Client: The site I want to bind on the toxin Doc, from Myxococcia, mixes greasy leucines and isoleucines with acidic aspartates and glutamates. How does a small protein cover the first kind without stranding the charges of the second?

The target sequence is: MSDPLFLDVDDVLLIHEEQLATYGGAAGIRDIGLLESAVAMPRASAGGELAHEDLFAMAAAYAFHIAQNQPFVDGNKRTGLLAAIVFLDLNGISISDPAGGLYDAMIAVAERRLDKAALATQFRHLAAGFGGA

My starting minibinder, 94 residues long, is: MSKRIAYLKFYRAFRAVAAEGNEELIEKLKEGRKKGRNPVEVFEEYFEKKEGGAASEAARKLRSLKRRLRDAGFSEEFLARVFLFFLNAEEILQ

The predicted pose of the binder on its target:
């Protein structure tokens, strides 16, 4: 498998613009440093090893850190979630969520009731079930 | 043009289609997904039925972008993936 195709800050900014256009909310970046920090997490490494073990952990890092860092005035949960699923799909992993549980998971993340590892597990579960249609 | 940039440009063009409404097109794409149809074929079928001048501006722009990406060497498989991604993302983000 080739190296993952990561999203950069400009990609997340485009995703944020599209979320505001669709779902509403105030424009603006509250803290660019918090955005840069969140976007750096999926490729974070220590001692030459990636901190996130697979694509699902990396996707969860996008969703979790954007939602928790709140770098935007509005749309942090949706931007984080869309960034995660864009990342997965760019890397060959499609997910669908017919039960509607992922947005509820993002609420739990924002309320500090769901951790990053649990979010990754949900992505893995939904990817395993995708081809069942 | 890189795969990442092409993907995001296509997603944005598709968002414009949804923003104009285009409910008939969106519903046909969703029906095709349920039936396992190639979404690129469903999309082009829509234009054959509508005759070019009847389709919305956003839908015509999306079609033009699809052709430019194909001419730039992006596969039919890539194009189908981005159509399916849009539909799945709508479901996920509600």
């Amino acid at each position: 498998m080739s190296d993952p195709l990561f999203l950069d800050v400009d990609d997340v900014l485009l995703i944020h613009e599209e979320q505001l256009a669709t779902y509403g909310g105030a424009a603006g970046i509250r803290d660019i440093g918090l955005l840069e920090s969140a976007v750096a997490m999926p490729r974070a490494s220590a001692g030459g090893e990636l901190a996130h073990e697979d694509l699902f952990a990396m996707a969860a890092a996008y969703a979790f850190h954007i939602a928790q860092n709140q770098p935007f005035v509005d749309g942090n949960k949706r931007t984080g979630l869309l960034a995660a699923i864009v990342f997965l799909d760019l890397n060959g992993i499609s997910i669908s969520d017919p039960a509607g549980g992922l947005y509820d998971a993002m609420i739990a993340v924002a309320e500090r009731r769901l951790d990053k590892a649990a979010l990754a597990t949900q992505f893995r579960h939904l990817a395993a079930g995708f081809g069942g249609a | 043009m890189s795969k990442r940039i092409a993907y995001l440009k296509f997603y944005r063009a598709f968002r414009a289609v949804a923003a104009e409404g285009n409910e008939e097109l969106i519903e046909k794409l969703k029906e095709g997904r349920k039936k396992g149809r190639n979404p690129v074929e469903v999309f082009e079928e829509y234009f054959e039925k509508k005759e070019g001048g009847a389709a919305s501006e956003a839908a015509r722009k999306l079609r033009s972008l699809k052709r430019r990406l194909r001419d730039a060497g992006f596969s039919e498989e890539f194009l189908a993936r981005v159509f399916l991604f849009f539909l799945n993302a709508e479901e996920i983000l509600q």

Consultant: It starts by laying helices 1 and 5 against the site, presenting arginines, aromatic rings and aliphatic side chains. Every structure here, and every verdict on whether binding rises, falls or holds, comes from computation rather than measurement. Each step tests a substitution in the binder against the current lead, the best design so far.

Client: Take A19R first. Ala19, in helix 1, has no steady contact with the target.

Consultant: This is predicted to boost binding, so it becomes the current lead. Arg19 forms a salt bridge with the target's Glu18 and rests against Ala21. Its long, positive side chain probably reaches an acid that alanine could not.

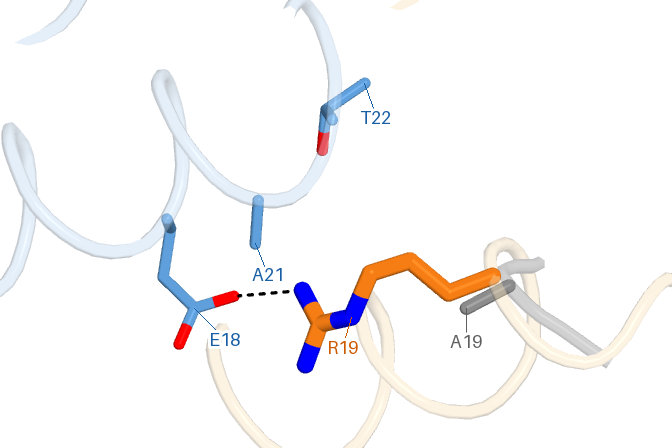
A19R beside target Glu18, Ala21 and Thr22, with the old side chain gray, the new one orange and target residues blue. Each close-up shows one of several predicted models, with close polar atoms joined by dashes; a bond that most other predictions lack is treated as absent in the text.

Client: What about L93F? Leu93, in helix 5, sits against the target's Tyr23, Arg78, Leu81 and Leu82, with a backbone hydrogen bond to Arg78.

Consultant: The substitution is predicted to diminish binding, and leucine stays. Phenylalanine keeps the same neighbors but loses the hydrogen bond, while the binder's Phe85 and Ile92 give up some packing. The rigid ring may nudge this helix out of place.

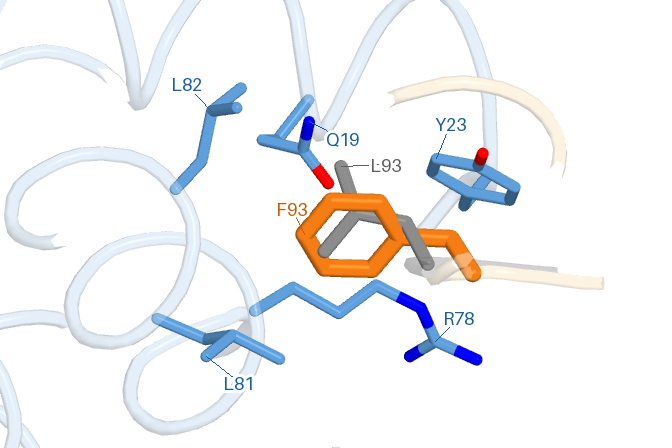
L93F among target Gln19, Tyr23, Arg78, Leu81 and Leu82.

Client: And F85K? Phe85, also in helix 5, covers the target's Leu82, Ile85, Val86 and Asp89.

Consultant: Predicted binding diminishes sharply, so Phe85 remains. The model cannot place this variant on the target with confidence, leaving no new contacts to describe. Despite the nearby aspartate, the patch is mostly nonpolar, and burying a charge there is probably costly.

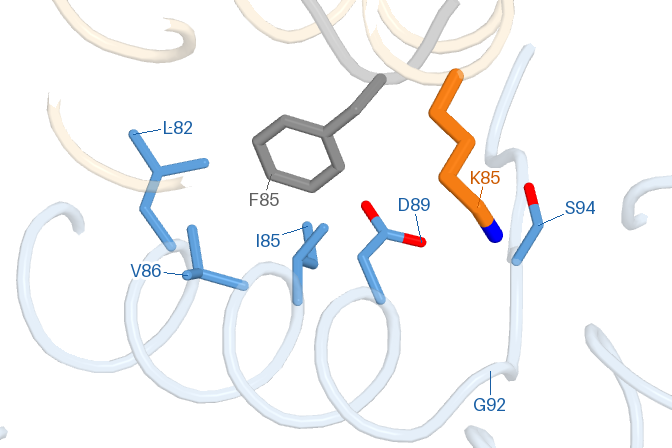
F85K with target Leu82, Ile85, Val86, Asp89, Gly92 and Ser94.

Client: Suppose we make R19L, replacing the arginine that pairs with target Glu18 and touches Ala21.

Consultant: That is predicted to diminish binding greatly, and the lead keeps arginine. Leucine only grazes Ala21 and cannot form the salt bridge, which suggests that charge and reach serve this position better than greasiness.

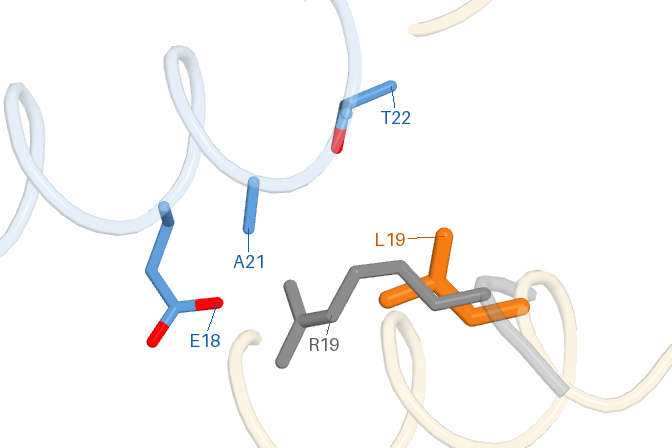
R19L near target Glu18, Ala21 and Thr22.

Client: How does L8V fare? Leu8, in helix 1, lies against the target's Asp11, Leu14 and Ile15.

Consultant: It is predicted to diminish binding by a wide margin, so it is dropped. Valine retains only Leu14, and the distant backbone bond from binder Leu93 to target Arg78 disappears too. Being a carbon shorter, valine probably leaves this space underfilled.

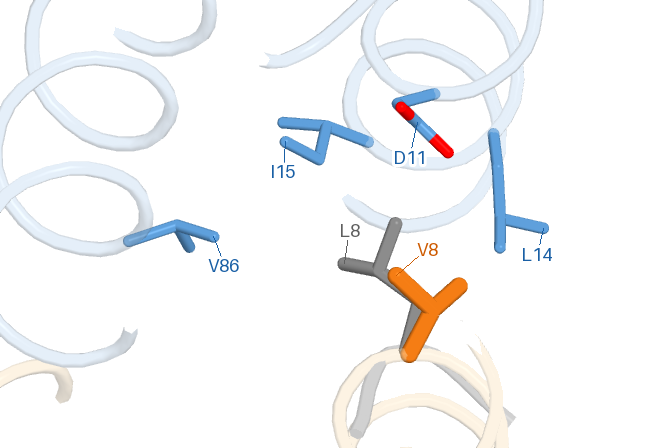
L8V with target Asp11, Leu14, Ile15 and Val86.

Client: Next is F10L, in helix 1, where Phe10 makes no lasting contact with the target.

Consultant: The predictions show a boost in binding, and Leu10 joins Arg19 in the current lead. Leucine makes no lasting contact either, so the interface does not explain the gain. An effect on the binder's own packing is possible, but that is a guess.

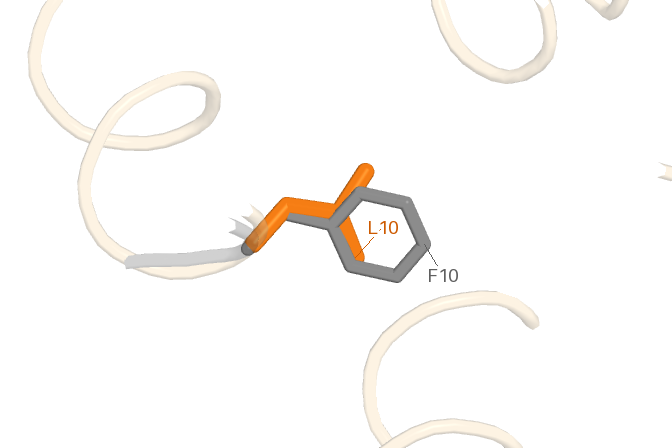
F10L, with no target residue close enough to be drawn.

Client: What does F85V do to the site where the ring spans target Leu82, Ile85, Val86 and Asp89?

Consultant: It is predicted to diminish binding severely, and the lead is unchanged. Valine touches only Asp89. The binder's Tyr11 picks up contacts elsewhere, but these apparently cannot make up for uncovering the nonpolar patch. Removing lysine's charge from the problem is thus not enough; size seems to count too.

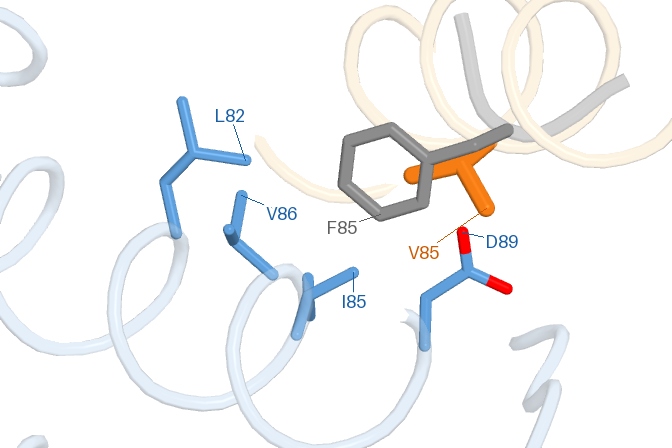
F85V facing target Leu82, Ile85, Val86 and Asp89.

Client: Consider N88L. Asn88, in helix 5, just brushes the target's Ile95.

Consultant: Predicted binding is essentially unchanged, so asparagine stays. Leucine settles against target Phe130, and the binder's Glu91 gains a hydrogen bond to the backbone of Asp97. These additions may be too peripheral to matter.

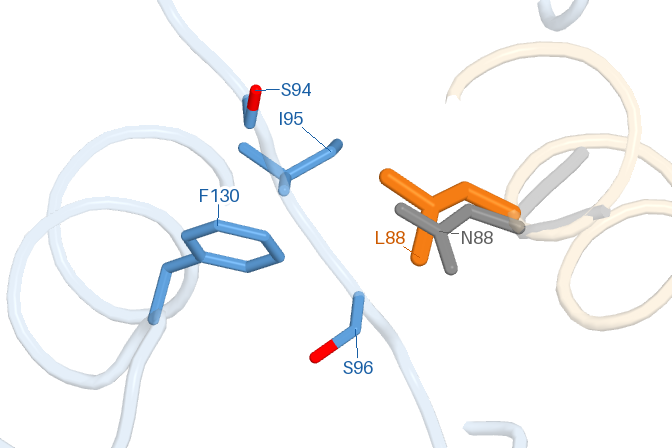
N88L near target Ser94, Ile95, Ser96 and Phe130.

Client: Then R81Y. Arg81, in helix 5, forms a salt bridge with target Asp89, lies against it and Gly92, and hydrogen-bonds to Ser94.

Consultant: Binding is predicted to diminish steeply, and Arg81 is retained. Tyrosine keeps the packing and makes hydrogen bonds to Asp89 and to the backbone of Asp89, Gly92 and Ile93. However, the salt bridge and the Ser94 bond are gone, and binder Lys3 and Arg4 leave target Leu90. Neutral hydrogen bonds seem a poor trade for the charge pair.

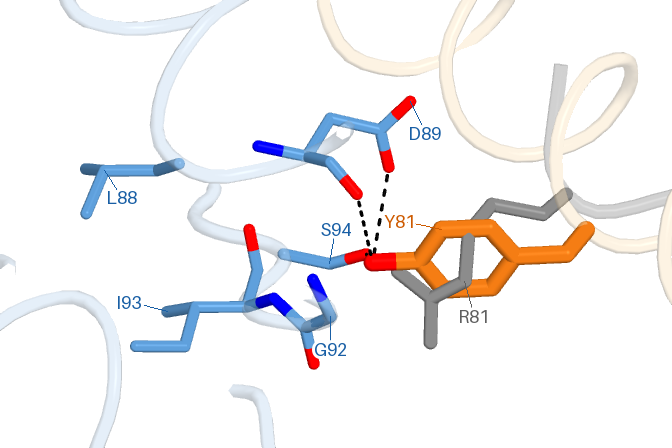
R81Y with target Leu88, Asp89, Gly92, Ile93 and Ser94.

Client: Where does I92F land? Ile92, in helix 5, nestles among the target's Leu81, Ile85, Ile95 and Leu102.

Consultant: It is predicted to diminish binding substantially and is not carried forward. The ring keeps Ile85 and Leu102 but exchanges Leu81 and Ile95 for the polar Ser96 and Asp97. Contacts along the binder's helix 1 also shift. This hollow probably fits a compact, branched side chain better.

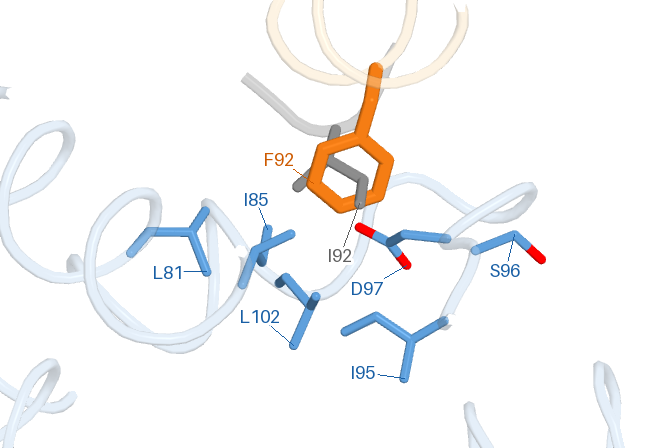
I92F among target Leu81, Ile85, Ile95, Ser96, Asp97 and Leu102.

Client: What of K3F? Lys3, near the start of helix 1, leans on target Leu5 and Leu90.

Consultant: Here the substitution is predicted to diminish binding, so lysine stays. Phenylalanine touches only Leu5, and the binder's Arg4 also loses Leu90. Lysine's flexible carbon chain may lie across these leucines more easily than a ring can.

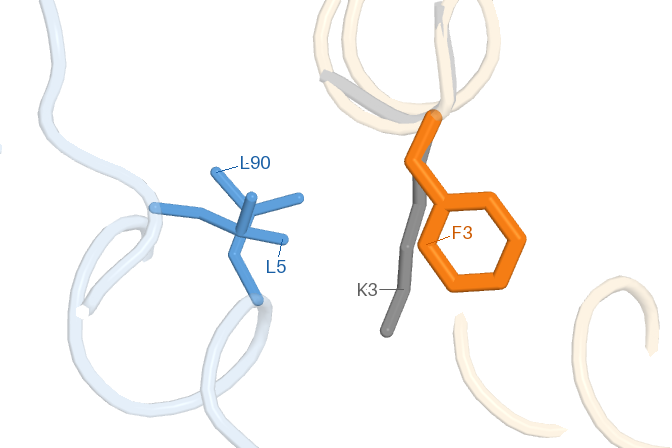
K3F beside target Leu5 and Leu90.

Client: Next door is R4Y. Arg4 forms salt bridges with target Asp8 and Asp11 and rests on Leu7, Asp11 and Leu90.

Consultant: Tyrosine is predicted to diminish binding heavily, leaving the lead as it is. It touches Leu5, Asp11 and Leu90, but the salt bridges vanish and other helix 1 contacts loosen. The neighboring aspartates likely need a positive partner.

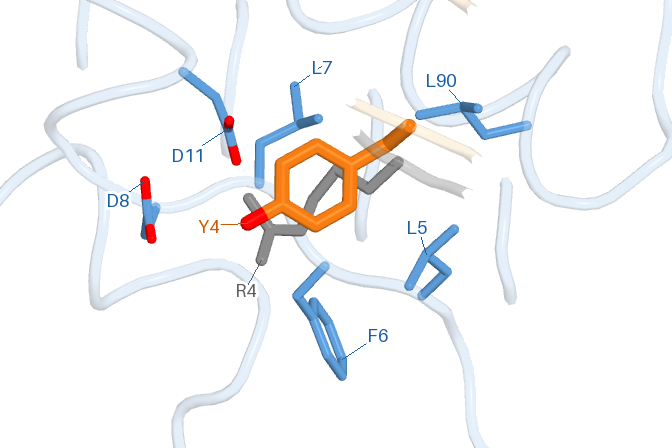
R4Y with target Leu5, Phe6, Leu7, Asp8, Asp11 and Leu90.

Client: How about R15N? Arg15, in helix 1, lies against target Glu18 and Thr22 and hydrogen-bonds to the threonine.

Consultant: Binding is predicted to get a boost, and the current lead now carries Leu10, Asn15 and Arg19. Asparagine touches only Glu18, and binder Arg4 and Leu8 each shed some packing, so contacts do not account for the gain. Perhaps a smaller, neutral residue eases crowding of positive charge between the binder's Arg12 and Arg19.

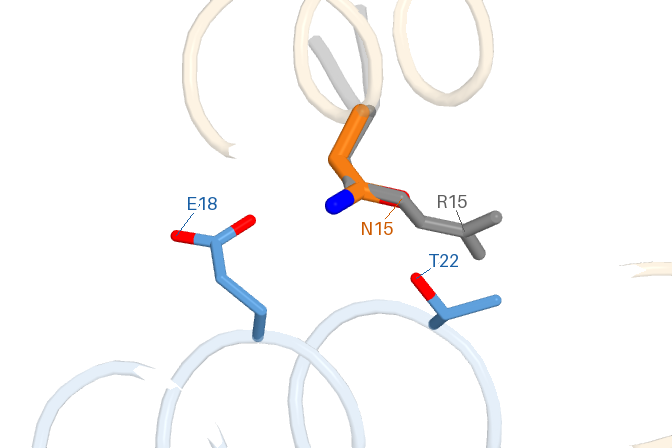
R15N next to target Glu18 and Thr22.

Client: On that lead, try R19T. Arg19 still pairs with target Glu18 and touches Ala21.

Consultant: The change is predicted to diminish binding, and arginine is kept. Threonine meets target Thr22, while binder Asn15 gains hydrogen bonds to Thr22 and the Glu18 backbone. These apparently fall short of replacing the salt bridge, which alanine and leucine also lack.

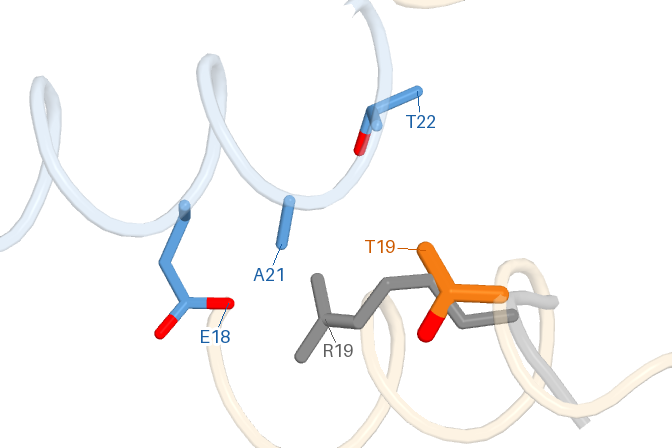
R19T near target Glu18, Ala21 and Thr22.

Client: What happens with Y11A? In this lead, Tyr11 of helix 1 rests on the target's Leu82.

Consultant: Predicted binding diminishes drastically, so tyrosine remains. Alanine has no steady hold on the target. Losing the ring probably opens a gap over Leu82, a reminder that a residue with few partners can still matter.

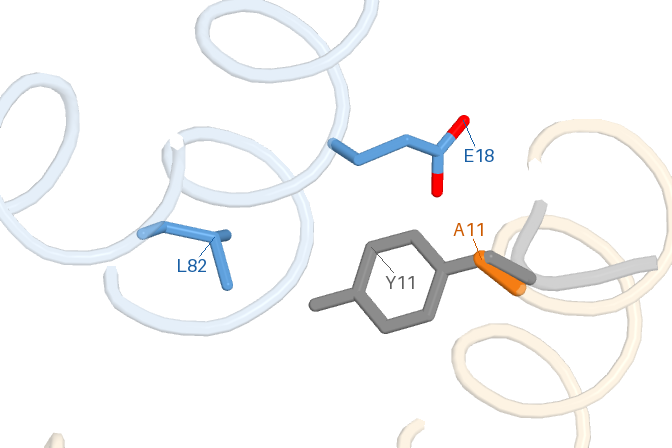
Y11A facing target Glu18 and Leu82.

Client: And F85L, again replacing the ring over target Leu82, Ile85, Val86 and Asp89?

Consultant: Leucine is predicted to diminish binding a great deal, and Phe85 stays. It keeps Ile85, Val86 and Asp89 but misses Leu82, although binder Ile92 and Leu93 gain some packing. Together with lysine and valine, this suggests that the patch needs a broad aromatic face.

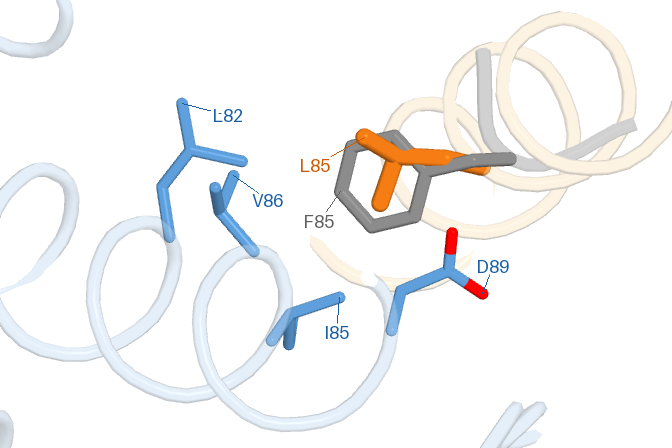
F85L against target Leu82, Ile85, Val86 and Asp89.

Client: What does N88L do in the current lead, where Asn88 only skims target Ile95 and Phe130?

Consultant: Once more, binding is predicted to hold about level, and asparagine is retained. Leucine again lies against Phe130, so extra nonpolar contact at this edge appears to be worth little.

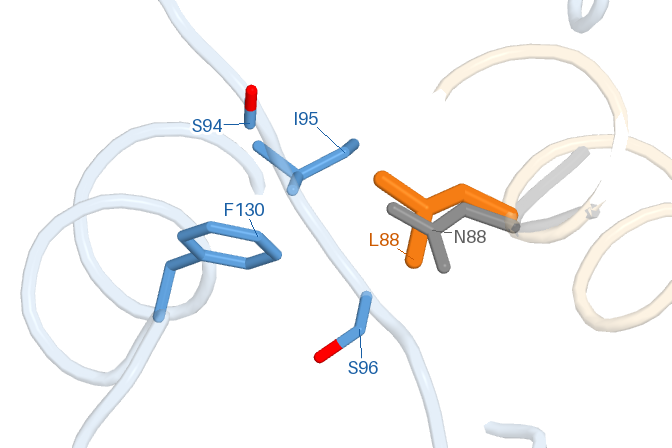
N88L with target Ser94, Ile95, Ser96 and Phe130.

Client: Now L93I. Leu93 here touches the target's Tyr23, Leu81 and Leu82.

Consultant: The swap is predicted to leave binding much as it is, so the lead keeps leucine. Isoleucine holds those neighbors and adds Arg78 and Ile85, while binder Phe85 loses Leu82. The pocket seems to accept either aliphatic shape more readily than a ring.

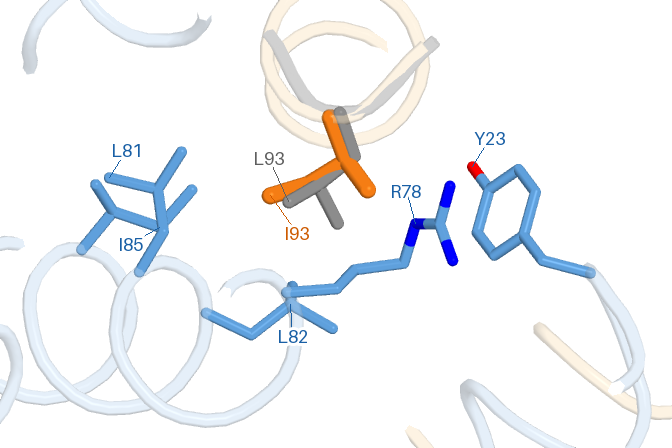
L93I among target Tyr23, Arg78, Leu81, Leu82 and Ile85.

Client: Which design comes out best overall?

Consultant: The one combining A19R, F10L and R15N. Together they are predicted to boost binding greatly over the start, and the interface is modelled with confidence.

Its sequence is: MSKRIAYLKLYRAFNAVAREGNEELIEKLKEGRKKGRNPVEVFEEYFEKKEGGAASEAARKLRSLKRRLRDAGFSEEFLARVFLFFLNAEEILQ

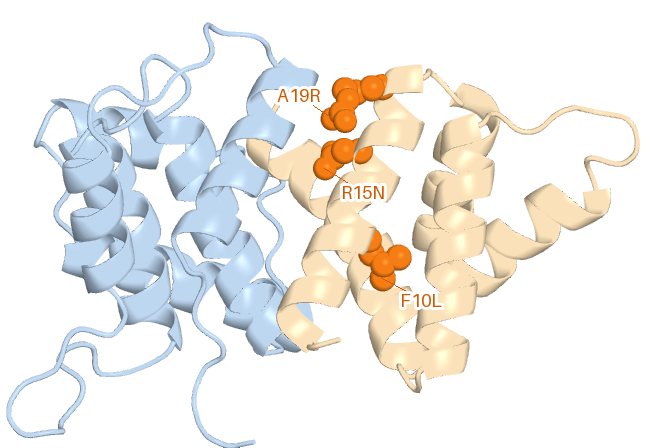
The final complex, with the target pale blue, the binder pale orange and side chains that differ from the start as orange spheres.

Client: So what does this target want from a binder?

Consultant: The predictions favor a closely fitted nonpolar center bordered by positive charges. In the center, they favor binder Phe85 over target Leu82, Ile85 and Val86, Tyr11 on Leu82, and Leu8 against Ile15. Isoleucine suits binder position 92, and leucine or isoleucine suits 93.

Around the border, they favor binder Arg4 at target Asp8 and Asp11, Arg19 at Glu18, and Arg81 at Asp89, with flexible Lys3 beside Leu5. The binder's Tyr7, on Val86, Asp89 and Leu90, and its Arg12, paired with Glu17 and Glu18, also sit in the interface but are untested. Asn15 and Leu10 are preferred for reasons the contacts leave open, and position 88 takes asparagine or leucine equally.

The predictions argue against shrinking binder residues 8, 11 or 85, burying a charge at 85, putting phenylalanine at 3, 92 or 93, or trading the salt-bridging arginines at 4, 19 and 81 for neutral side chains.